# Mutating a nanobody against a LysR substrate-binding domain

The target, a LysR substrate-binding domain-containing protein from Pseudomonadota: MPRVSNHANVRNVGARHRLQLTDLEEVTCAAPTCLERFGTPQNIDALKGHQMIWFRSTATGSILPLEFVQNGILRTVSLPTPITVSGADTLAHCARLGLGIIQKPRYSAAEDLAAGRLIELLSDTPPAPSPVSIFYPRDRYLSPRVRVFIDWAVKAFSHQ

The starting nanobody: EVQLVESGGGLVQPGGSLRLSCAASGRISGIFVSGWYRQAPGKGRELVAGITSSGDTPGYADSVKGRFTISRDNAKNTLYLQMNSLRPEDTAVYYCAFLELVGGRRDRGAELYWGQGTLVTVSS

The two are predicted to dock like this:
């Protein structure tokens, strides 16, 4: 499990520069056992009666609703939850146990989707892509080794 | 708390092979991008190889393409560099780096982790 304390400590320093790397495709998914219990929703309105796993951001303390883009318009849906989590691994584990619907980056769900441990839902109304950024302190220069790695990462995702 | 540990460096003859490993001492839940860079004495820093979390898009510096192969084991959060047909100019300290995703959809960031380095010496 990643240690969010390093992330939080960096947030407590002064003004920061932001370098956006890419936008990540996100997916809505749930385990087969979840769908056996609650049904397979065919559209956003069919989510009534379902449950989700709440993800609490350790950076903001906020709980994230489900998001869907339909006809270019962002819709948010909040569902009841049996559990709130703050880590990506824990979110995936709870989803695989059939505890509720989640949304996460496709790359991080790829193995579960391929293996059938998670099933993609509502693929015609996906969440908005999520931007990924690196933050670094305004009053400090990036070390040369960090800069070389970031420059490569930016180029690698530019060709995607 | 989370530290990356490189291993597999050492002394090898030209034409030989080495396999470098990089493992996290703690838990990292979502590696987004990882890679290897090297620094030879008196030379600039060079990114040797990088790979995305899917493993579908490895990238290599021209100087190592065809000789080095980057790979990773997602279950163990371990990054590998297979180095074949080694040349004296490959002599350097090799470092690994991981970018981990943190936060949720609206505040998603990346956190960088670096290793301490492992020395590779290619010499007759």
């Amino acid at each position: 499990m990643p240690r969010v304390s390093n992330h939080a400590n960096v947030r407590n320093v002064g003004a920061r520069h932001r370098l956006q790397l890419t936008d990540l495709e996100e997916v809505t998914c749930a385990a087969p056992t979840c769908l056996e219990r609650f049904g397979t929703p065919q559209n956003i309105d069919a989510l009534k009666g379902h449950q989700m796993i709440w993800f609490r951001s350790t950076a903001t303390g906020s709980i994230l609703p489900l998001e869907f883009v339909q006809n270019g318009i962002l819709r948010t849906v909040s569902l009841p939850t049996p559990i709130t989590v703050s880590g990506a691994d824990t979110l995936a584990h709870c989803a695989r146990l059939g505890l509720g619907i989640i949304q996460k980056p496709r790359y991080s769900a790829a193995e579960d989707l391929a293996a059938g441990r998670l099933i993609e839902l509502l693929s015609d109304t996906p969440p908005a892509p999520s931007p990924v950024s690196i933050f670094y302190p305004r009053d400090r220069y990036l070390s040369p080794r960090v800069r070389v790695f970031i420059d490569w990462a930016v180029k690698a995702f530019s060709h995607q | 708390e989370v530290q990356l540990v490189e291993s597999g460096g050492g002394l090898v003859q030209p034409g030989g092979s080495l396999r470098l490993s990089c493992a996290a001492s703690g838990r990292i839940s979502g590696i987004f991008v990882s890679g290897w860079y090297r620094q030879a004495p008196g030379k600039g820093r060079e990114l040797v190889a990088g790979i995305t979390s899917s493993g579908d898009t490895p990238g290599y510096a021209d100087s190592v393409k065809g000789r080095f192969t980057i790979s990773r084991d997602n279950a163990k959060n371990t990054l590998y560099l297979q180095m074949n047909s080694l040349r004296p100019e490959d002599t350097a300290v090799y470092y690994c780096a991981f970018l981990e995703l943190v936060g949720g959809r609206r505040d998603r960031g990346a956190e960088l982790y670096w290793g301490q380095g492992t020395l590779v010496t290619v010499s007759s």

The site had two main parts. Target helix residues V146, F149, W152 and F157 formed a hydrophobic face under the binder's CDRs and framework. Beside it, CDR3 followed the target strand around V132 and S133 toward an acidic patch at E26 and E67.

All structures and outcomes here were computed, not measured. Numbering is sequential along each chain and follows no antibody scheme. Mutations were always in the binder, and each variant was compared with the reference, the best design up to that point.

## 1. R108->S

R108, in CDR3, formed a salt bridge with target E26, hydrogen-bonded to S130 and lay against P105 and V132. The call for R108->S was that predicted binding went down, so the starting design remained the reference.

The variant could not be placed reliably on the target. Serine was probably too short to cover the nonpolar surface or reach the glutamate.

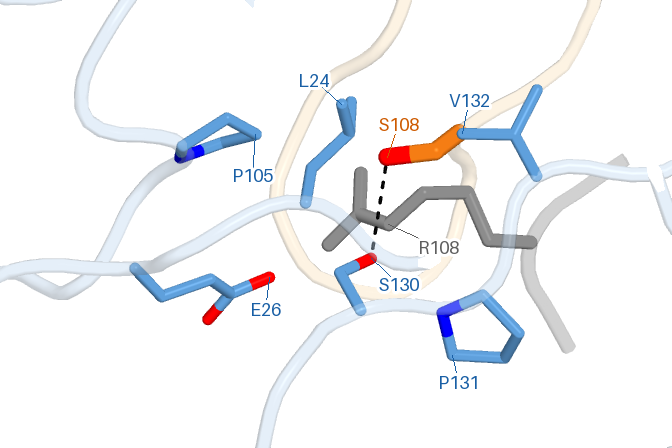
R108->S, with the old side chain in gray, the new one in orange, and target residues including E26, P105 and V132 in blue. Dashes in these pictures mark polar contacts in a single prediction; the text counts only contacts that most of the models share.

## 2. R105->V

R105, also in CDR3, paired with target E67, hydrogen-bonded to Q103 and the P65 backbone, and touched E26 and S130. Incorporating R105->V was predicted to reduce affinity, and it was set aside.

No dependable pose emerged. Valine's side chain cannot make those polar interactions, and it presumably offered nothing in exchange.

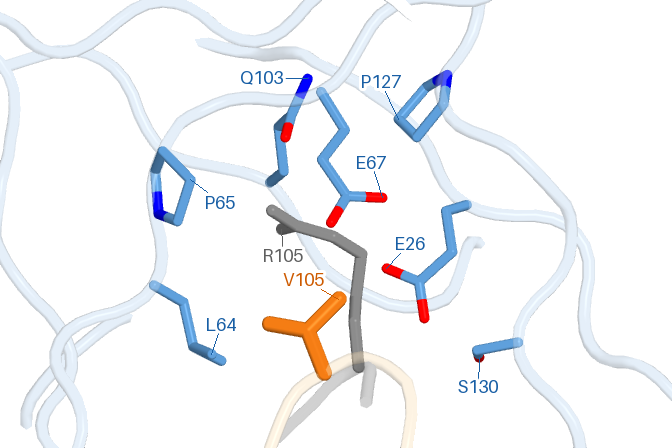
R105->V laid onto the reference pose, near target P65, E67 and Q103.

## 3. E100->F/G103->K

In CDR3, E100 had no lasting contact with the target, and G103 only grazed target F55. As a result of E100->F/G103->K, a great deal of predicted affinity was lost, and the reference stood.

The binding mode became uncertain, and the old contacts did not explain the loss. A change in loop shape was possible, but neither mutation was tested alone.

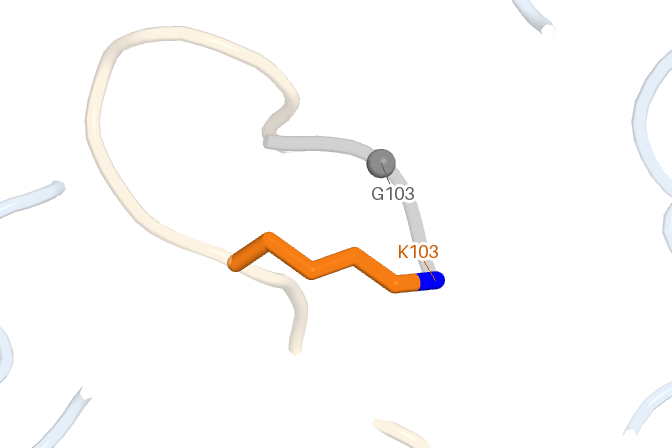
G103->K laid onto the reference pose, with no target residue near enough to draw.

## 4. D107->W

D107, in CDR3, hydrogen-bonded to target S57 and rested against T60. The D107->W variant was one to drop, predicted to bind less well.

There was no trustworthy pose to inspect. The bulky indole may have fitted poorly with the loop as it then lay.

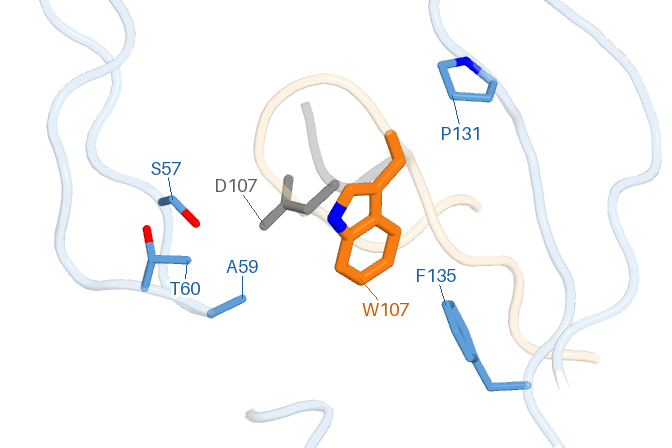
D107->W beside target S57, T60, P131 and F135.

## 5. R108->Y/E111->R

R108 stretched across target P105 and V132 to E26, while E111, further along CDR3, had no consistent partner. For R108->Y/E111->R, computed binding was up, and this became the reference.

Y108 hydrogen-bonded to target E26, covered P105, S130 and V132, and paired backbone to backbone with S133. Binder Y37 gained a hydrogen bond to the target R145 backbone, while binder R105 left target S130. R111 found no partner, so tyrosine, with a ring for packing and a polar tip, was the likelier contributor, though it was not isolated.

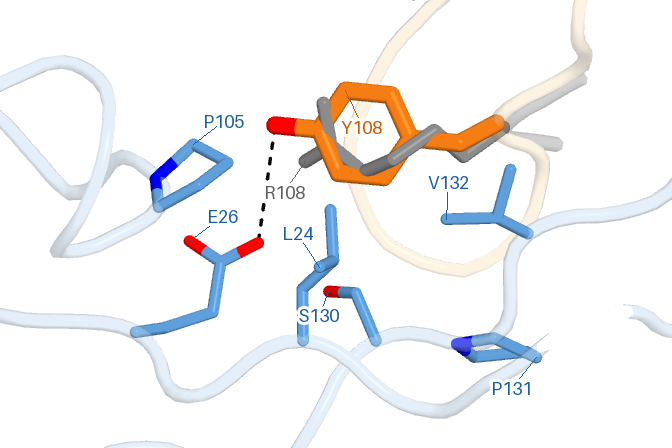
R108->Y among target E26, P105, S130 and V132.

## 6. A110->S/L112->I

Late in CDR3, A110 shared a backbone hydrogen bond with target S133, and L112 sat on target V146 and F149. Incorporating A110->S/L112->I cut modelled affinity sharply, and neither was kept.

The complex was too uncertain to read. Serine may have been too polar for its surroundings, or the beta-branched isoleucine may have fitted the helix badly.

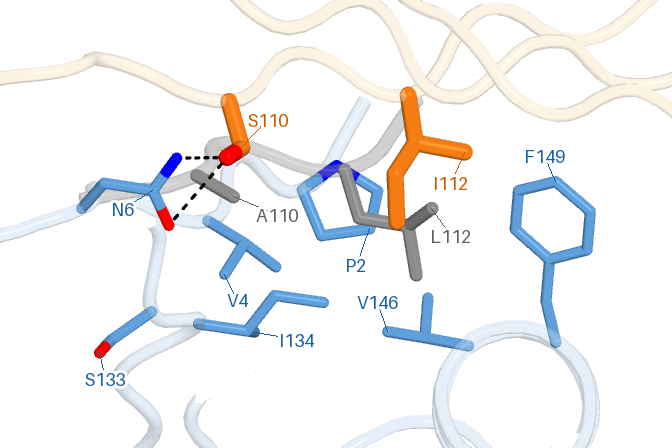
A110->S and L112->I with target S133, I134, V146 and F149.

## 7. F32->D/A97->V/L112->V

F32, in CDR1, touched target Y107, V132 and F157. In CDR3, A97 and L112 both met target F149, with L112 also reaching V146. With F32->D/A97->V/L112->V, much of the expected affinity was lost, leaving the reference unchanged.

No convincing pose was found. Putting a carboxylate into an aromatic cluster was a plausible cause, although either valine could also have disturbed the packing around target F149.

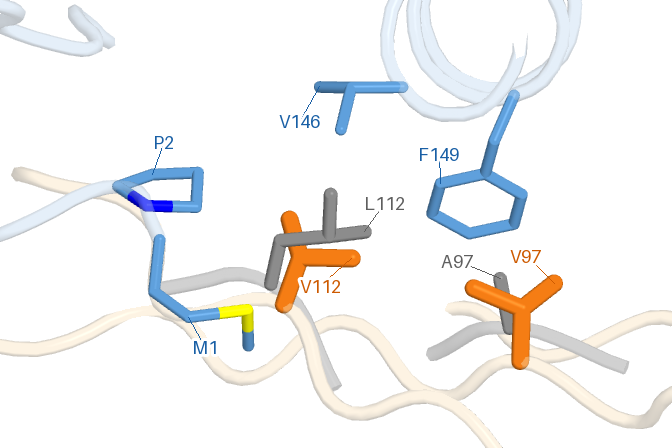
A97->V and L112->V near target V146 and F149.

## 8. A110->N

Here A110, the backbone partner of target S133, was changed alone. The A110->N variant was discarded, with far weaker predicted binding.

It gave no reliable placement. Asparagine has the same backbone groups as alanine, which pointed to the side chain: a polar amide probably sat badly near the target's hydrophobic L21, V132 and I134.

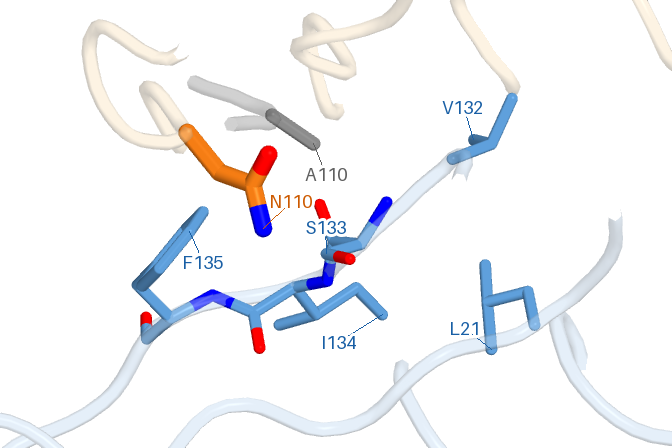
A110->N beside target L21, V132, S133 and I134.

## 9. D56->P/G103->K

D56, in CDR2, had no regular target contact, and G103 just brushed target F55. The prediction for D56->P/G103->K was flat, so the reference was retained.

P56 stayed out of the interface. In a shifted pose, K103 formed a salt bridge with target E26, lay against F55 and L64, and hydrogen-bonded through its backbone to S57. Binder F32, T52 and R106 picked up contacts, but Y37 lost target R145's backbone and V148, and binder L101 lost target L24. Gains and losses may have cancelled. Lysine's being tolerated here also cast suspicion on E100->F in variant 3.

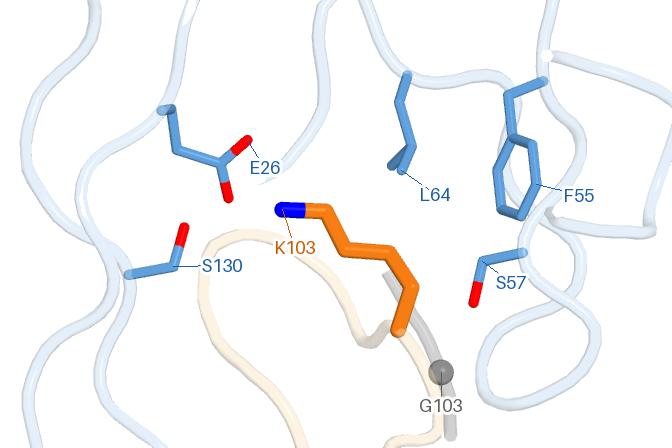
G103->K with target E26, F55, S57 and L64.

## 10. P58->T/R105->P

P58, in CDR2, made no persistent contact, whereas R105 still held its polar network with target P65, E67 and Q103. Incorporating P58->T/R105->P boosted predicted affinity, and both mutations entered the reference.

The pose moved, setting P105 against target F55, S57 and L64, while T58 only skimmed target W152. Binder R106 took over the hydrogen bond to target Q103, D107 paired with target R18, and Y108 added a backbone bond to target P131. Binder S53 lost target Y107. Unlike valine, proline may have fixed a turn that suited this nonpolar patch and repositioned its neighbours, though a contribution from T58 could not be excluded.

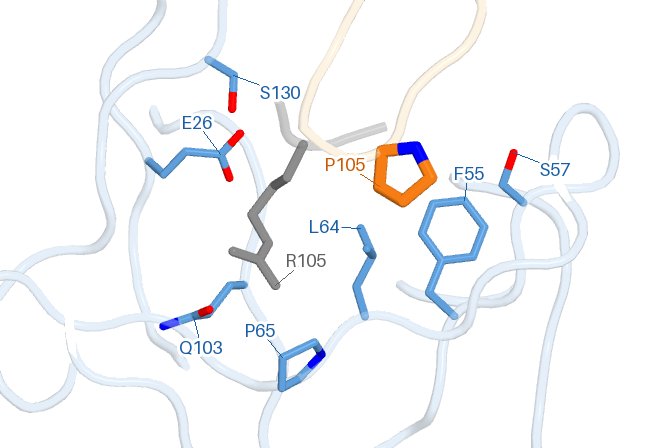
R105->P among target F55, S57, L64 and Q103.

## 11. V33->A/G109->Y/A110->L

V33, in CDR1, contacted target F149, W152 and F157. In CDR3, G109 lightly touched target H7, V132 and S133, and A110 held its backbone bond to S133. As a result of V33->A/G109->Y/A110->L, modelled affinity was gained, and all three were carried forward.

The pose shifted again. Y109 lay on target F135, and L110 kept the backbone bond while packing against target L21 and V132. A33 retained only target F149. Binder F32 and Y37 gained packing, while L47, A97 and P105 lost some. Better hydrophobic cover of the strand was a reasonable explanation, consistent with the losses when position 110 was polar, but the three effects could not be separated.

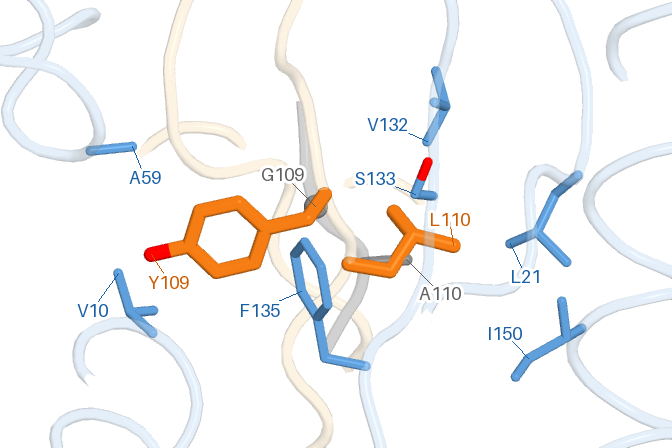
G109->Y and A110->L with target L21, V132, S133 and F135.

## 12. R27->Y/Y108->H/L112->F

R27, in CDR1, formed a salt bridge with target D89. Y108 lay along the target strand and hydrogen-bonded to E26, and L112 contacted target V146 and F149. This variant was dropped, as it was expected to bind worse.

Y27 hydrogen-bonded to target D89 without the charge pairing. H108 kept the backbone bonds but lost target E26 and S130, while F112 met the same residues as leucine. The weaker interactions with the two carboxylates may have been responsible.

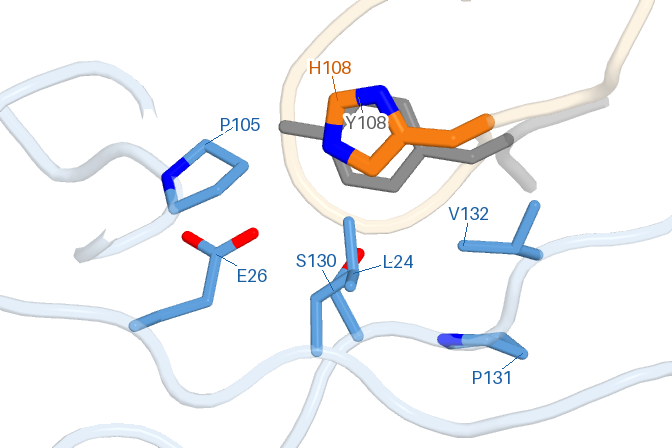
Y108->H near target E26, P105, S130 and V132.

## 13. G30->S/G103->P/G104->L

These glycines made only glancing contacts: G30 in CDR1 with target D89 and Y107, and the CDR3 pair with target F55. The call for G30->S/G103->P/G104->L was about level in predicted binding, and the reference stayed.

P103 packed against target F55 and L64 and made a backbone hydrogen bond to S57, while S30 and L104 remained peripheral. Binder F32 and Y108 gained packing, but R27 lost its salt bridge and R106 its backbone bond to target S130. The added packing apparently just offset the polar losses.

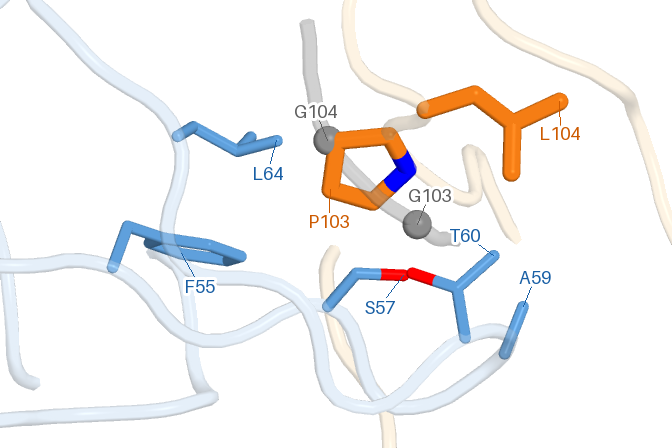
G103->P and G104->L beside target F55, S57 and L64.

## 14. F32->L/Y109->R

F32 nestled among target Y107, A153 and F157, and binder Y109 rested on target F135. Incorporating F32->L/Y109->R lowered computed affinity, so neither was adopted.

L32 no longer reached target A153. R109 still touched target F135, but binder R106 lost its backbone bond to target S130. Both sites have aromatic partners and may prefer a ring, although either mutation could have caused the loss.

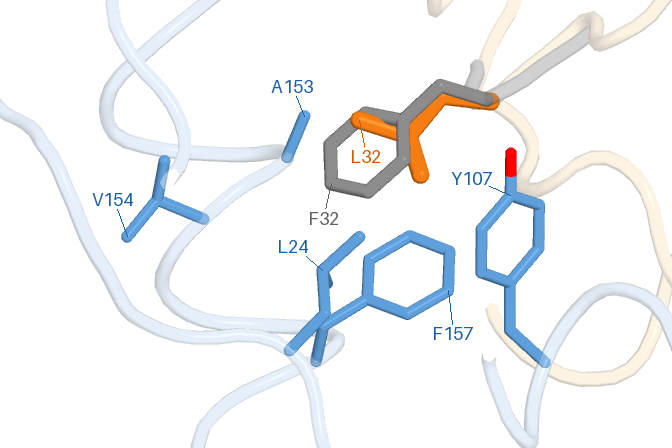
F32->L among target Y107, A153 and F157.

## 15. D107->Y

By now, binder D107 was salt-bridged to target R18. As a result of D107->Y, predicted affinity rose, and the variant became the reference.

The new tyrosine packed against target P131. Binder P105 regained target S57, and R106 gained target L64 and a hydrogen bond to the P65 backbone, although Y108 lost target V132. Aromatic rings sit well on proline, and this, with the loop's adjustment, seemed to outweigh the salt bridge. Tryptophan's earlier result could have reflected its greater size or the different loop around it.

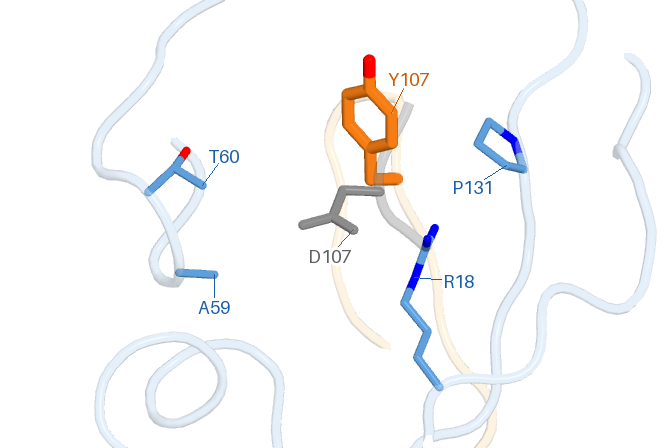
D107->Y with target R18, T60 and P131.

## 16. S54->T

S54, in CDR2, made only a faint contact with target Q160. The S54->T variant brought no real gain or loss in predicted binding and was not retained.

T54 merely grazed target Y107. An extra methyl group at the rim probably had little to act on.

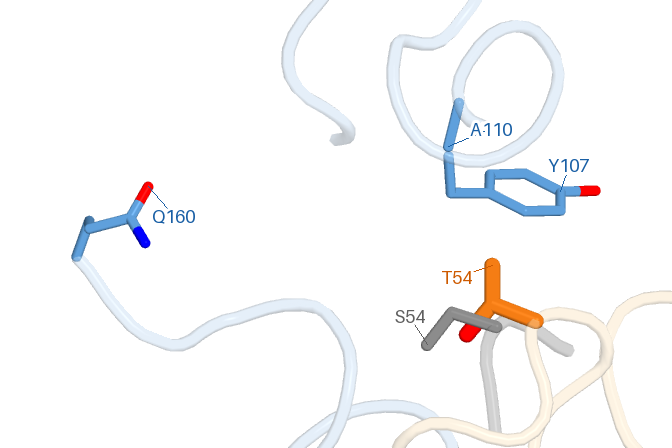
S54->T near target Y107, A110 and Q160.

## The final design and what the predictions favor

The best design was variant 15, carrying V33->A/P58->T/R105->P/D107->Y/R108->Y/G109->Y/A110->L/E111->R. Its interface was modelled with confidence, and its predicted binding was far better than the starting nanobody's.

Its sequence: EVQLVESGGGLVQPGGSLRLSCAASGRISGIFASGWYRQAPGKGRELVAGITSSGDTTGYADSVKGRFTISRDNAKNTLYLQMNSLRPEDTAVYYCAFLELVGGPRYYYLRLYWGQGTLVTVSS

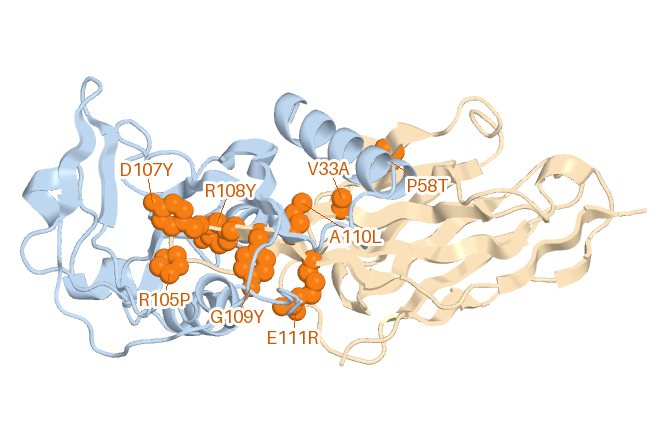
The whole final complex, with the target in pale blue, the binder in pale orange and the side chains changed from the start as orange spheres.

The predictions favored a CDR3 that paired its backbone with target P131 and S133 and covered that strand with large side chains. In the binder, that meant tyrosine at 107 against target P131, at 108 against P105 and at 109 against F135 and H7, followed by leucine at 110 against L21 and V132. Of these, only the gain at 107 was isolated. Just upstream, binder P105 suited target F55 and L64, while R106 supplied the charge for target E67.

On the helical face, the favored designs kept an aromatic F32 against target Y107 and F157, and leucines at 99 and 112 around target F149. Binder Y37 held the target R145 backbone, and R27 paired with target D89.

The predictions argued against a polar side chain at binder position 110, a short one at 108 and valine at 105, and against tryptophan at 107 in the starting loop. Less certainly, because the mutations came in groups, they also disfavored replacing F32, E100 or L112. Variants that added contacts at 103 while giving up others brought no predicted benefit.